Scientist: A methionine projects from a helix in the middle of this site, near a strand that a binder can pair with. The target is acylphosphatase from Bacillota, and the design is a 65-residue minibinder.

Target sequence: MKRYYILFEGRVQQVGFRSFVAMIAIRHQLTGTVQNLDNGMVACYLQGKQENINHTLDIILKGNQFIHVTNYRLKEVPFQKQEHKFVILY

Starting binder: MSLVERSIEYVRELFRFMGEEPKSIEPIPFPDGSVALIVRGEDDSIVIFFDKDGRPIEFEYLPNQ

The two are predicted to dock like this:
């Protein structure tokens, strides 16, 4: 079980990105959060099995006709034992 | 439109955005004005919680039995 903090850049706000991430994450048994930042980036925590985190990121990075991730940064952070859901933060 | 109606529309649009169609959507409104939707898809079921402003806030996986 791993936890990552991820910053996404690109066409990632006002294009359904937060719900896209949340749906993919929960279907891959991940917990965490996703939040729009004032600078146009999206901040995300993903927690779960490394394999499922990798698959989730692969799908996010493929995007769709509206969502285009142009850059991202990722850092491993401490695991959160009490996290059982995926939450959109406003 | 009511909060329940807006929330159902949001889920239909989200599934359409994902290239899918929900098999069923069951709303559970709460006294504080929020609502949960139990959404059955082709391969999974999930619960999506909406706040009283109609924004999705939490996603939960609903295990198949």
């Amino acid at each position: 079980m791993k936890r990552y903090y991820i910053l996404f850049e690109g066409r990632v706000q006002q294009v359904g990105f937060r719900s896209f991430v949340a749906m993919i994450a929960i279907r891959h048994q991940l917990t965490g959060t996703v939040q729009n930042l004032d600078n146009g980036m999206v901040a995300c925590y993903l927690q779960g099995k490394q394999e499922n985190i990798n698959h989730t990121l692969d799908i996010i990075l493929k995007g769709n006709q509206f969502i285009h991730v142009t850059n991202y940064r990722l850092k491993e952070v401490p695991f959160q034992k009490q996290e059982h859901k995926f939450v959109i933060l406003y | 439109m009511s909060l329940v109606e807006r929330s159902i529309e949001y889920v239909r649009e989200l599934f359409r955005f994902m290239g899918e169609e929900p098999k069923s959507i069951e709303p559970i409104p709460f006294p504080d004005g929020s609502v949960a939707l139990i959404v059955r898809g082709e391969d999974d079921s999930i619960v999506i919680f909406f706040d009283k402003d109609g924004r999705p806030i939490e996603f939960e996986y609903l295990p198949n039995q």

Colleague: Every structure and binding effect we discuss is inferred by computation, and none is observed. Each mutant is built on the best binder so far, the parent sequence, and compared with it.

Scientist: What do the binder edits F17H, I57E and F59Y do?

Colleague: F17 touches target F20, N64, F66 and I67. I57 and F59 pair backbones with the target strand, their side chains meeting target Y90 and A22, M23, I26 and I88, respectively. The mutant comes out far behind in the prediction. No reliable pose emerges; added polarity at largely nonpolar contacts may contribute, but no single edit can be blamed.

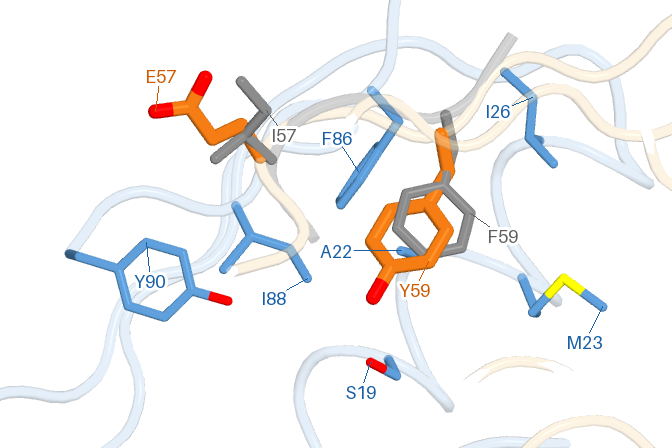
F59Y and I57E overlaid on the parent pose near target M23, I26, I88 and Y90, with old side chains gray, new ones orange and target residues blue. Dashes in these pictures mark polar contacts in a single prediction; the discussion ignores those that don't recur across predictions.

Scientist: How about E20D with P56L?

Colleague: Both lie in binder loops. E20 forms a salt bridge with target R27, while P56 rests on target I88 and makes a backbone hydrogen bond to Y90. This is a predicted loss. Those interactions survive and leucine adds target S19, but contacts with target F20, M23 and I67 disappear elsewhere, suggesting a disturbed fit.

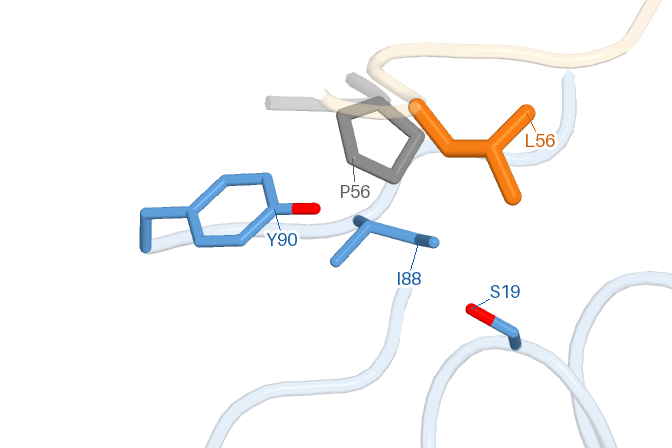
P56L beside target S19, I88 and Y90.

Scientist: And P56K with E60Y?

Colleague: That replaces the same proline and a strand glutamate salt-bridged to target K85. The pair is predicted to be harmless, with no gain, so the parent sequence stays. Lysine trades the proline's contacts for target V87, and tyrosine still touches K85. A new backbone bond from binder R55 to target Y90 may compensate.

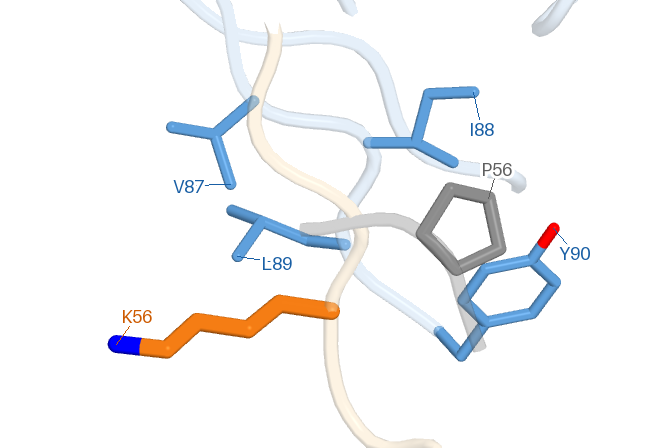
P56K near target V87, I88 and Y90, with the old binder overlaid on the new pose.

Scientist: What happens with F17A and E58D?

Colleague: F17 reaches from the binder helix to the patch around target F20 and F66, and E58 pairs its charge with target K85. The predicted loss is large, and the model cannot place the binder with confidence. Both side chains shorten, so either might fall short of its partners.

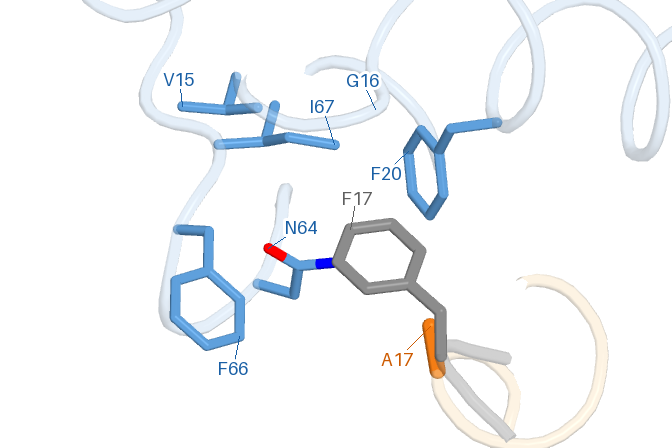
F17A overlaid on the parent pose near target F20, N64, F66 and I67.

Scientist: What of L3V, F17M and Y61L?

Colleague: L3 has no steady target contact, F17 occupies that aromatic patch, and Y61, on the pairing strand, lies against target I26 and Q29. This mutant comes out ahead in the prediction and becomes the parent sequence. V3 stays uninvolved, M17 keeps only target F20, and L61 just grazes I26 and Q29. These sparser contacts don't explain the gain.

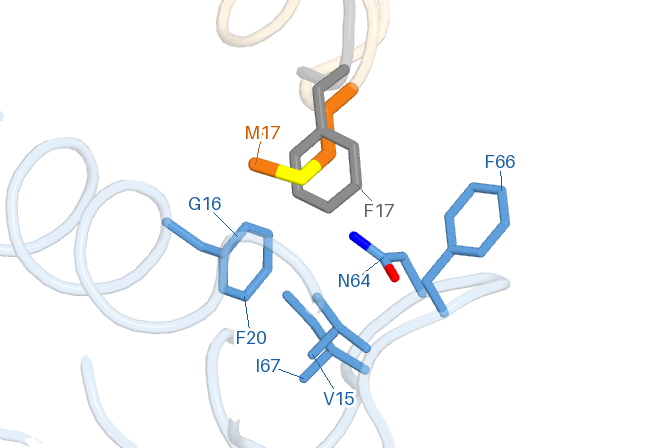
F17M with target F20, N64, F66 and I67.

Scientist: Suppose the edits are L14F, E20Y and F59A.

Colleague: L14 touches target S19 and M23, E20 bridges to R27, and F59 nestles among target S19, A22, M23, I26 and I88. The combination is predicted to be very harmful. F14 meets target F20, M23 and I24, and Y20 touches R27 without a salt bridge. Alanine keeps the backbone bond but packs only against I26, so an emptied pocket is one plausible cause.

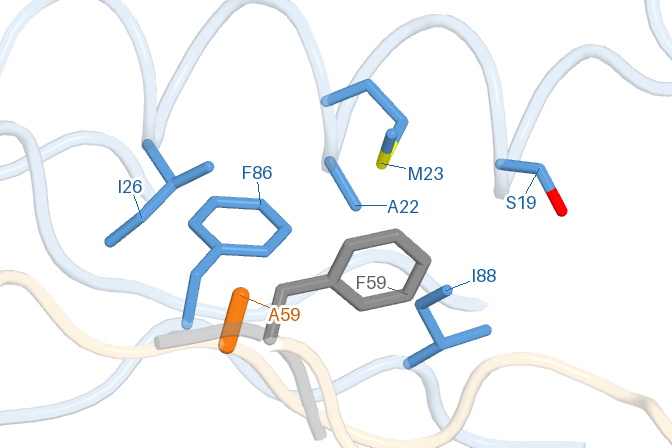
F59A among target A22, M23, I26, F86 and I88.

Scientist: How does P56L fare alongside F59V?

Colleague: P56 and F59 both lean on target I88, with F59 also spanning to the target helix. The mutant falls far behind in the prediction. Leucine retains the proline's contacts, while valine keeps just target I26 and the backbone bond to F86. A short, branched side chain probably underfills the pocket, though P56L may contribute.

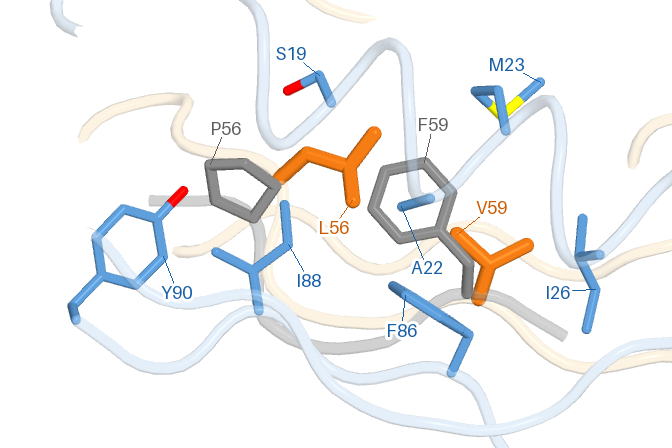
F59V and P56L near target M23, I26, F86, I88 and Y90.

Scientist: What about L14E and L61F?

Colleague: L14 sits on target S19 and M23, and L61 brushes I26 and Q29. The prediction comes out about level, leaving the parent sequence unchanged. Glutamate still touches M23, and phenylalanine settles against I26 and Q29. That packing may offset binder M17 and M18 both leaving target F20.

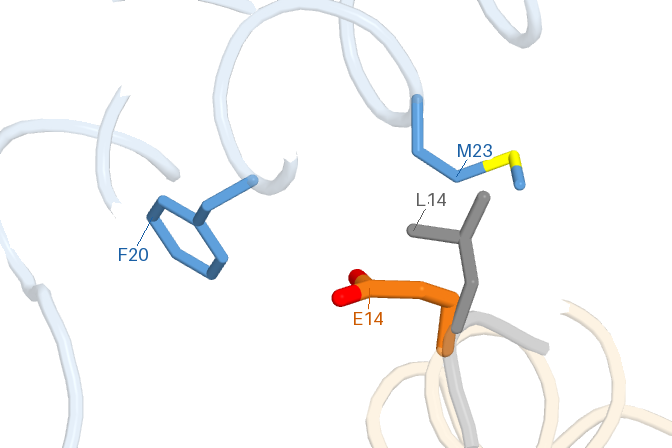
L14E near target F20 and M23, with the old binder overlaid on the new pose.

Scientist: And Y10R with F59L?

Colleague: Y10, on the binder helix, touches and hydrogen-bonds to target S19, beside the pocket holding F59. The result is a predicted loss. Arginine keeps the hydrogen bond, but leucine misses target S19 and M23, and binder E60 loses its salt bridge. Leucine may cover less than the flat ring, although its effect isn't isolated.

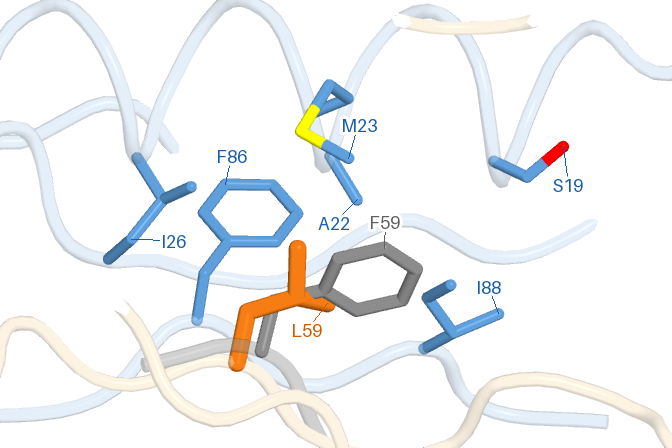
F59L among target S19, A22, M23, I26 and I88.

Scientist: What follows from F15L and P56Y?

Colleague: F15 contacts target M23 from the binder helix, and P56 adjoins target I88 and Y90. A large predicted loss follows, with no dependable pose to inspect. Perhaps a bulky ring fits poorly where proline shapes the loop leading into the pairing strand.

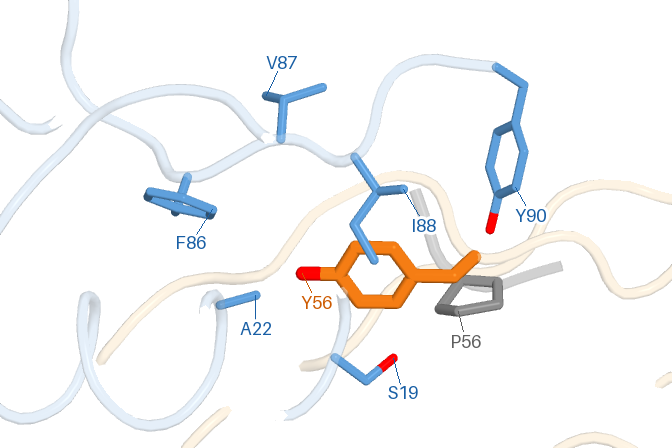
P56Y overlaid on the parent pose near target S19, I88 and Y90.

Scientist: And if F15L comes with I57V?

Colleague: F15 again starts on target M23, while I57 bonds to the backbone of target I88 and touches Y90. This pair is predicted to be helpful, and both edits enter the parent sequence. Valine preserves those contacts, while L15 only skims target M23 and R27, so the gain has no clear structural cause. It does point to P56Y as the likelier problem in the previous mutant.

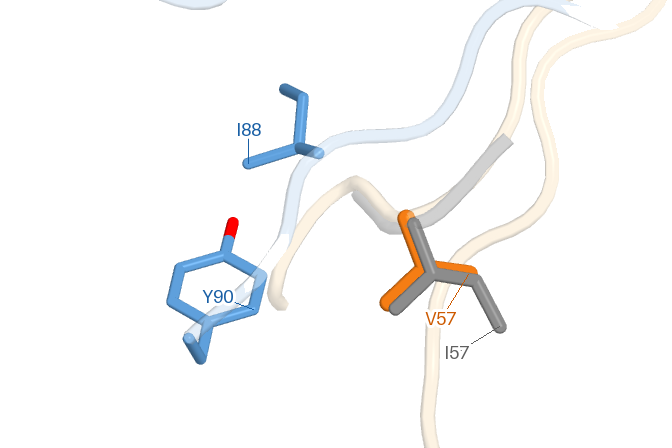
I57V beside target I88 and Y90.

Scientist: How do Y10H and I46V perform?

Colleague: Y10 hydrogen-bonds to target S19, and I46, on the binder's third strand, now touches target I26 and R27. They bring a predicted gain and are carried forward. Histidine keeps the S19 bond, valine adds target M23, and binder L14 reaches target F20. Somewhat smaller side chains may let the surfaces settle closer.

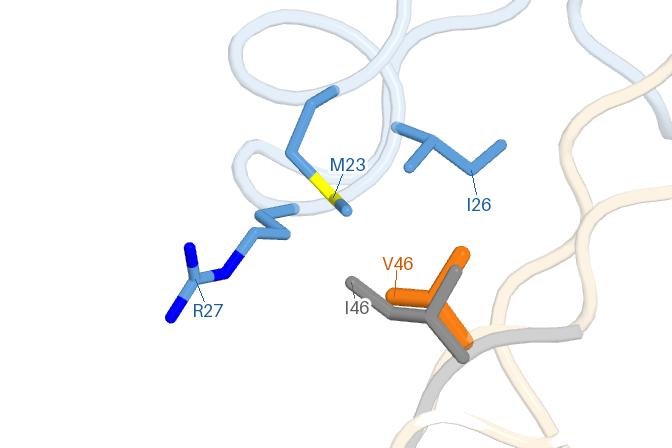
I46V against target M23, I26 and R27.

Scientist: What about H10T, V46A and L61A?

Colleague: H10 engages target S19, V46 covers target M23, I26 and R27, and L61 makes only glancing contacts nearby. The mutant lands far behind in the prediction. Threonine has no steady partner, and both alanines scarcely reach I26. These side chains are probably too short, collectively, to cover the target helix.

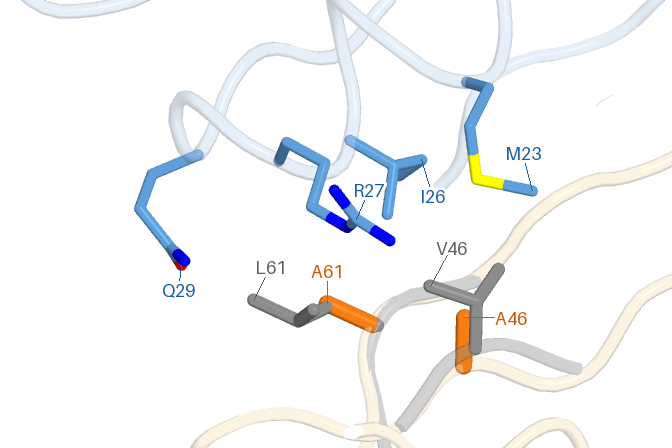
V46A and L61A near target M23, I26, R27 and Q29.

Scientist: What is the effect of V57N with F59M?

Colleague: V57 and F59 make backbone bonds to target I88 and F86, respectively, and F59 fills the pocket. The edits are predicted to be harmful. Both bonds persist, and methionine reaches the target helix but loses I88. Thinner packing could be responsible, as could asparagine's weaker preference for strands.

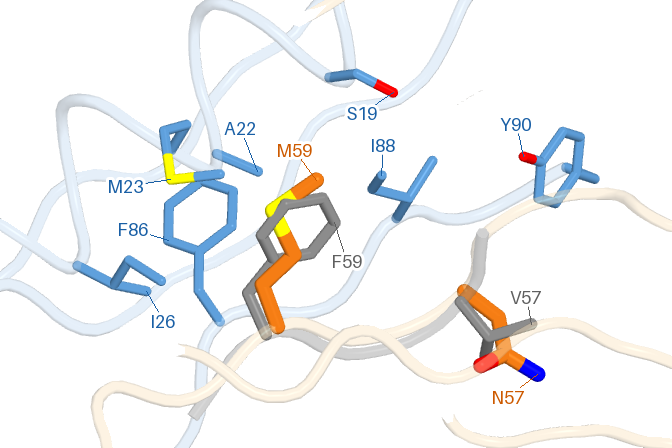
F59M and V57N near target M23, I26, F86 and I88.

Scientist: And D44T, P56Q and E58Q?

Colleague: D44, in a binder loop, forms a salt bridge with target R27, E58 forms one with K85, and P56 rests on I88. Here the predicted loss is large. Both bridges vanish, and Q56 leaves I88 and hydrogen-bonds to target S19, while binder H10 loses that bond. Removing acids opposite basic residues may hurt, as may the rearrangement around S19.

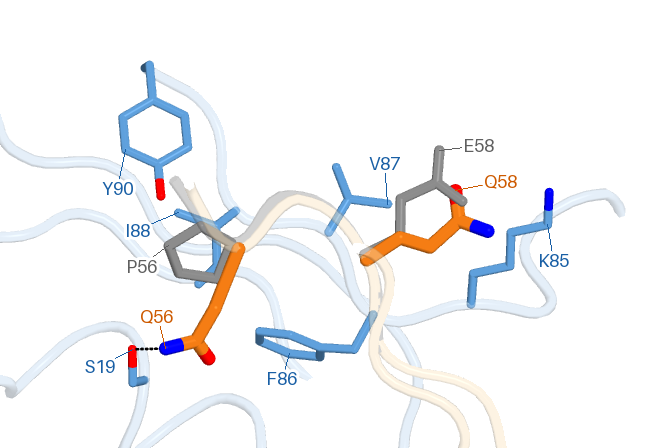
P56Q and E58Q near target S19, K85, I88 and Y90.

Scientist: Where do R55V, P56V and F59Q lead?

Colleague: R55 lies against target Y90, P56 against I88, and F59 in its pocket. This mutant comes out far behind in the prediction, without a trustworthy pose. A polar amide in a mostly hydrophobic pocket is a reasonable suspect, but the loop edits could matter too.

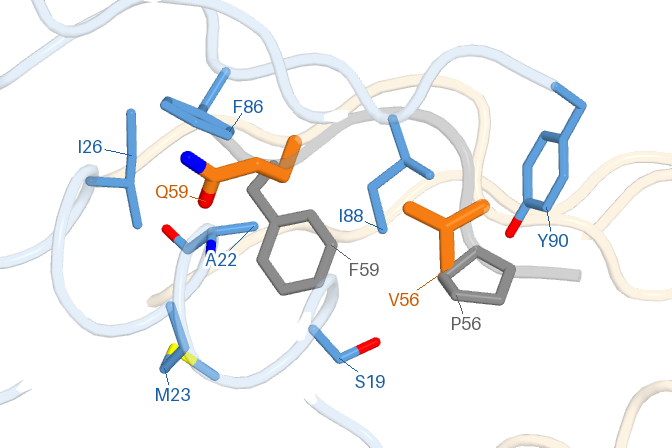
F59Q and P56V overlaid on the parent pose near target M23, I26, I88 and Y90.

Scientist: What do M17N and F49T do?

Colleague: M17 touches target F20, while F49, on the binder's third strand, has no lasting target contact. They give a predicted gain and join the parent sequence. Asparagine touches target F66 instead, and T49 stays off the interface. The contacts don't reveal which edit helps or why.

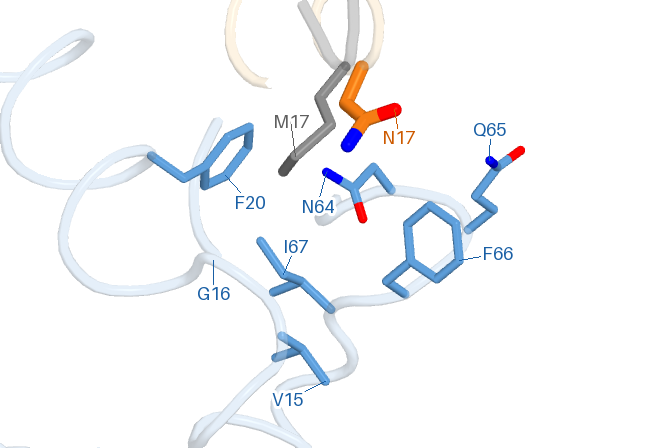
M17N near target F20, N64 and F66.

Scientist: Which design is best overall?

Colleague: That mutant, which has a confidently modelled interface and comes out far ahead of the start in the prediction. It carries L3V, Y10H, F15L, F17N, I46V, F49T, I57V and Y61L.

Final binder: MSVVERSIEHVRELLRNMGEEPKSIEPIPFPDGSVALIVRGEDDSVVITFDKDGRPVEFELLPNQ

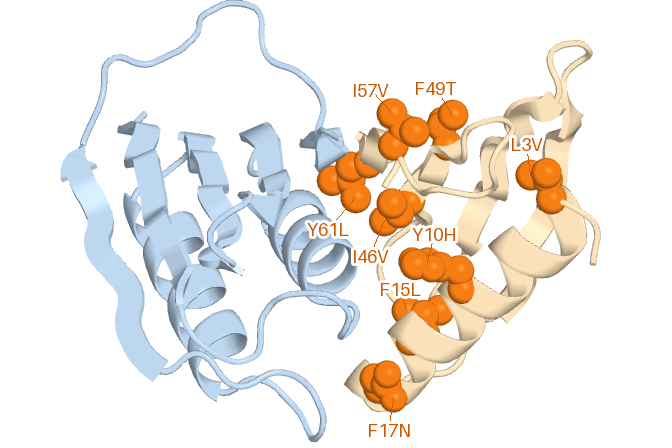
The final complex, with the target pale blue, the binder pale orange and side chains that differ from the start as orange spheres.

Scientist: So what does this target want from a binder?

Colleague: The predictions favor a strand pairing with target F86 and I88 through binder positions 59 and 57, with phenylalanine at 59 filling the space between target helix and strand. They favor nonpolar cover around target M23 from binder L14, M18 and V46, and a hydrogen-bonding residue at 10, such as histidine, that reaches target S19. At the rim, binder E20 and D44 complement target R27, binder E58 complements K85, and binder R55 and P56 meet the target's tail. Positions 15, 17 and 61 need not be aromatic.

The predictions disfavor replacing F59, shrinking 10, 46 and 61 together, or removing the acids at 44 and 58. Proline is the safest choice at 56, where only the lysine mutant holds level. Because every mutant combines edits, these preferences for individual positions remain inferences.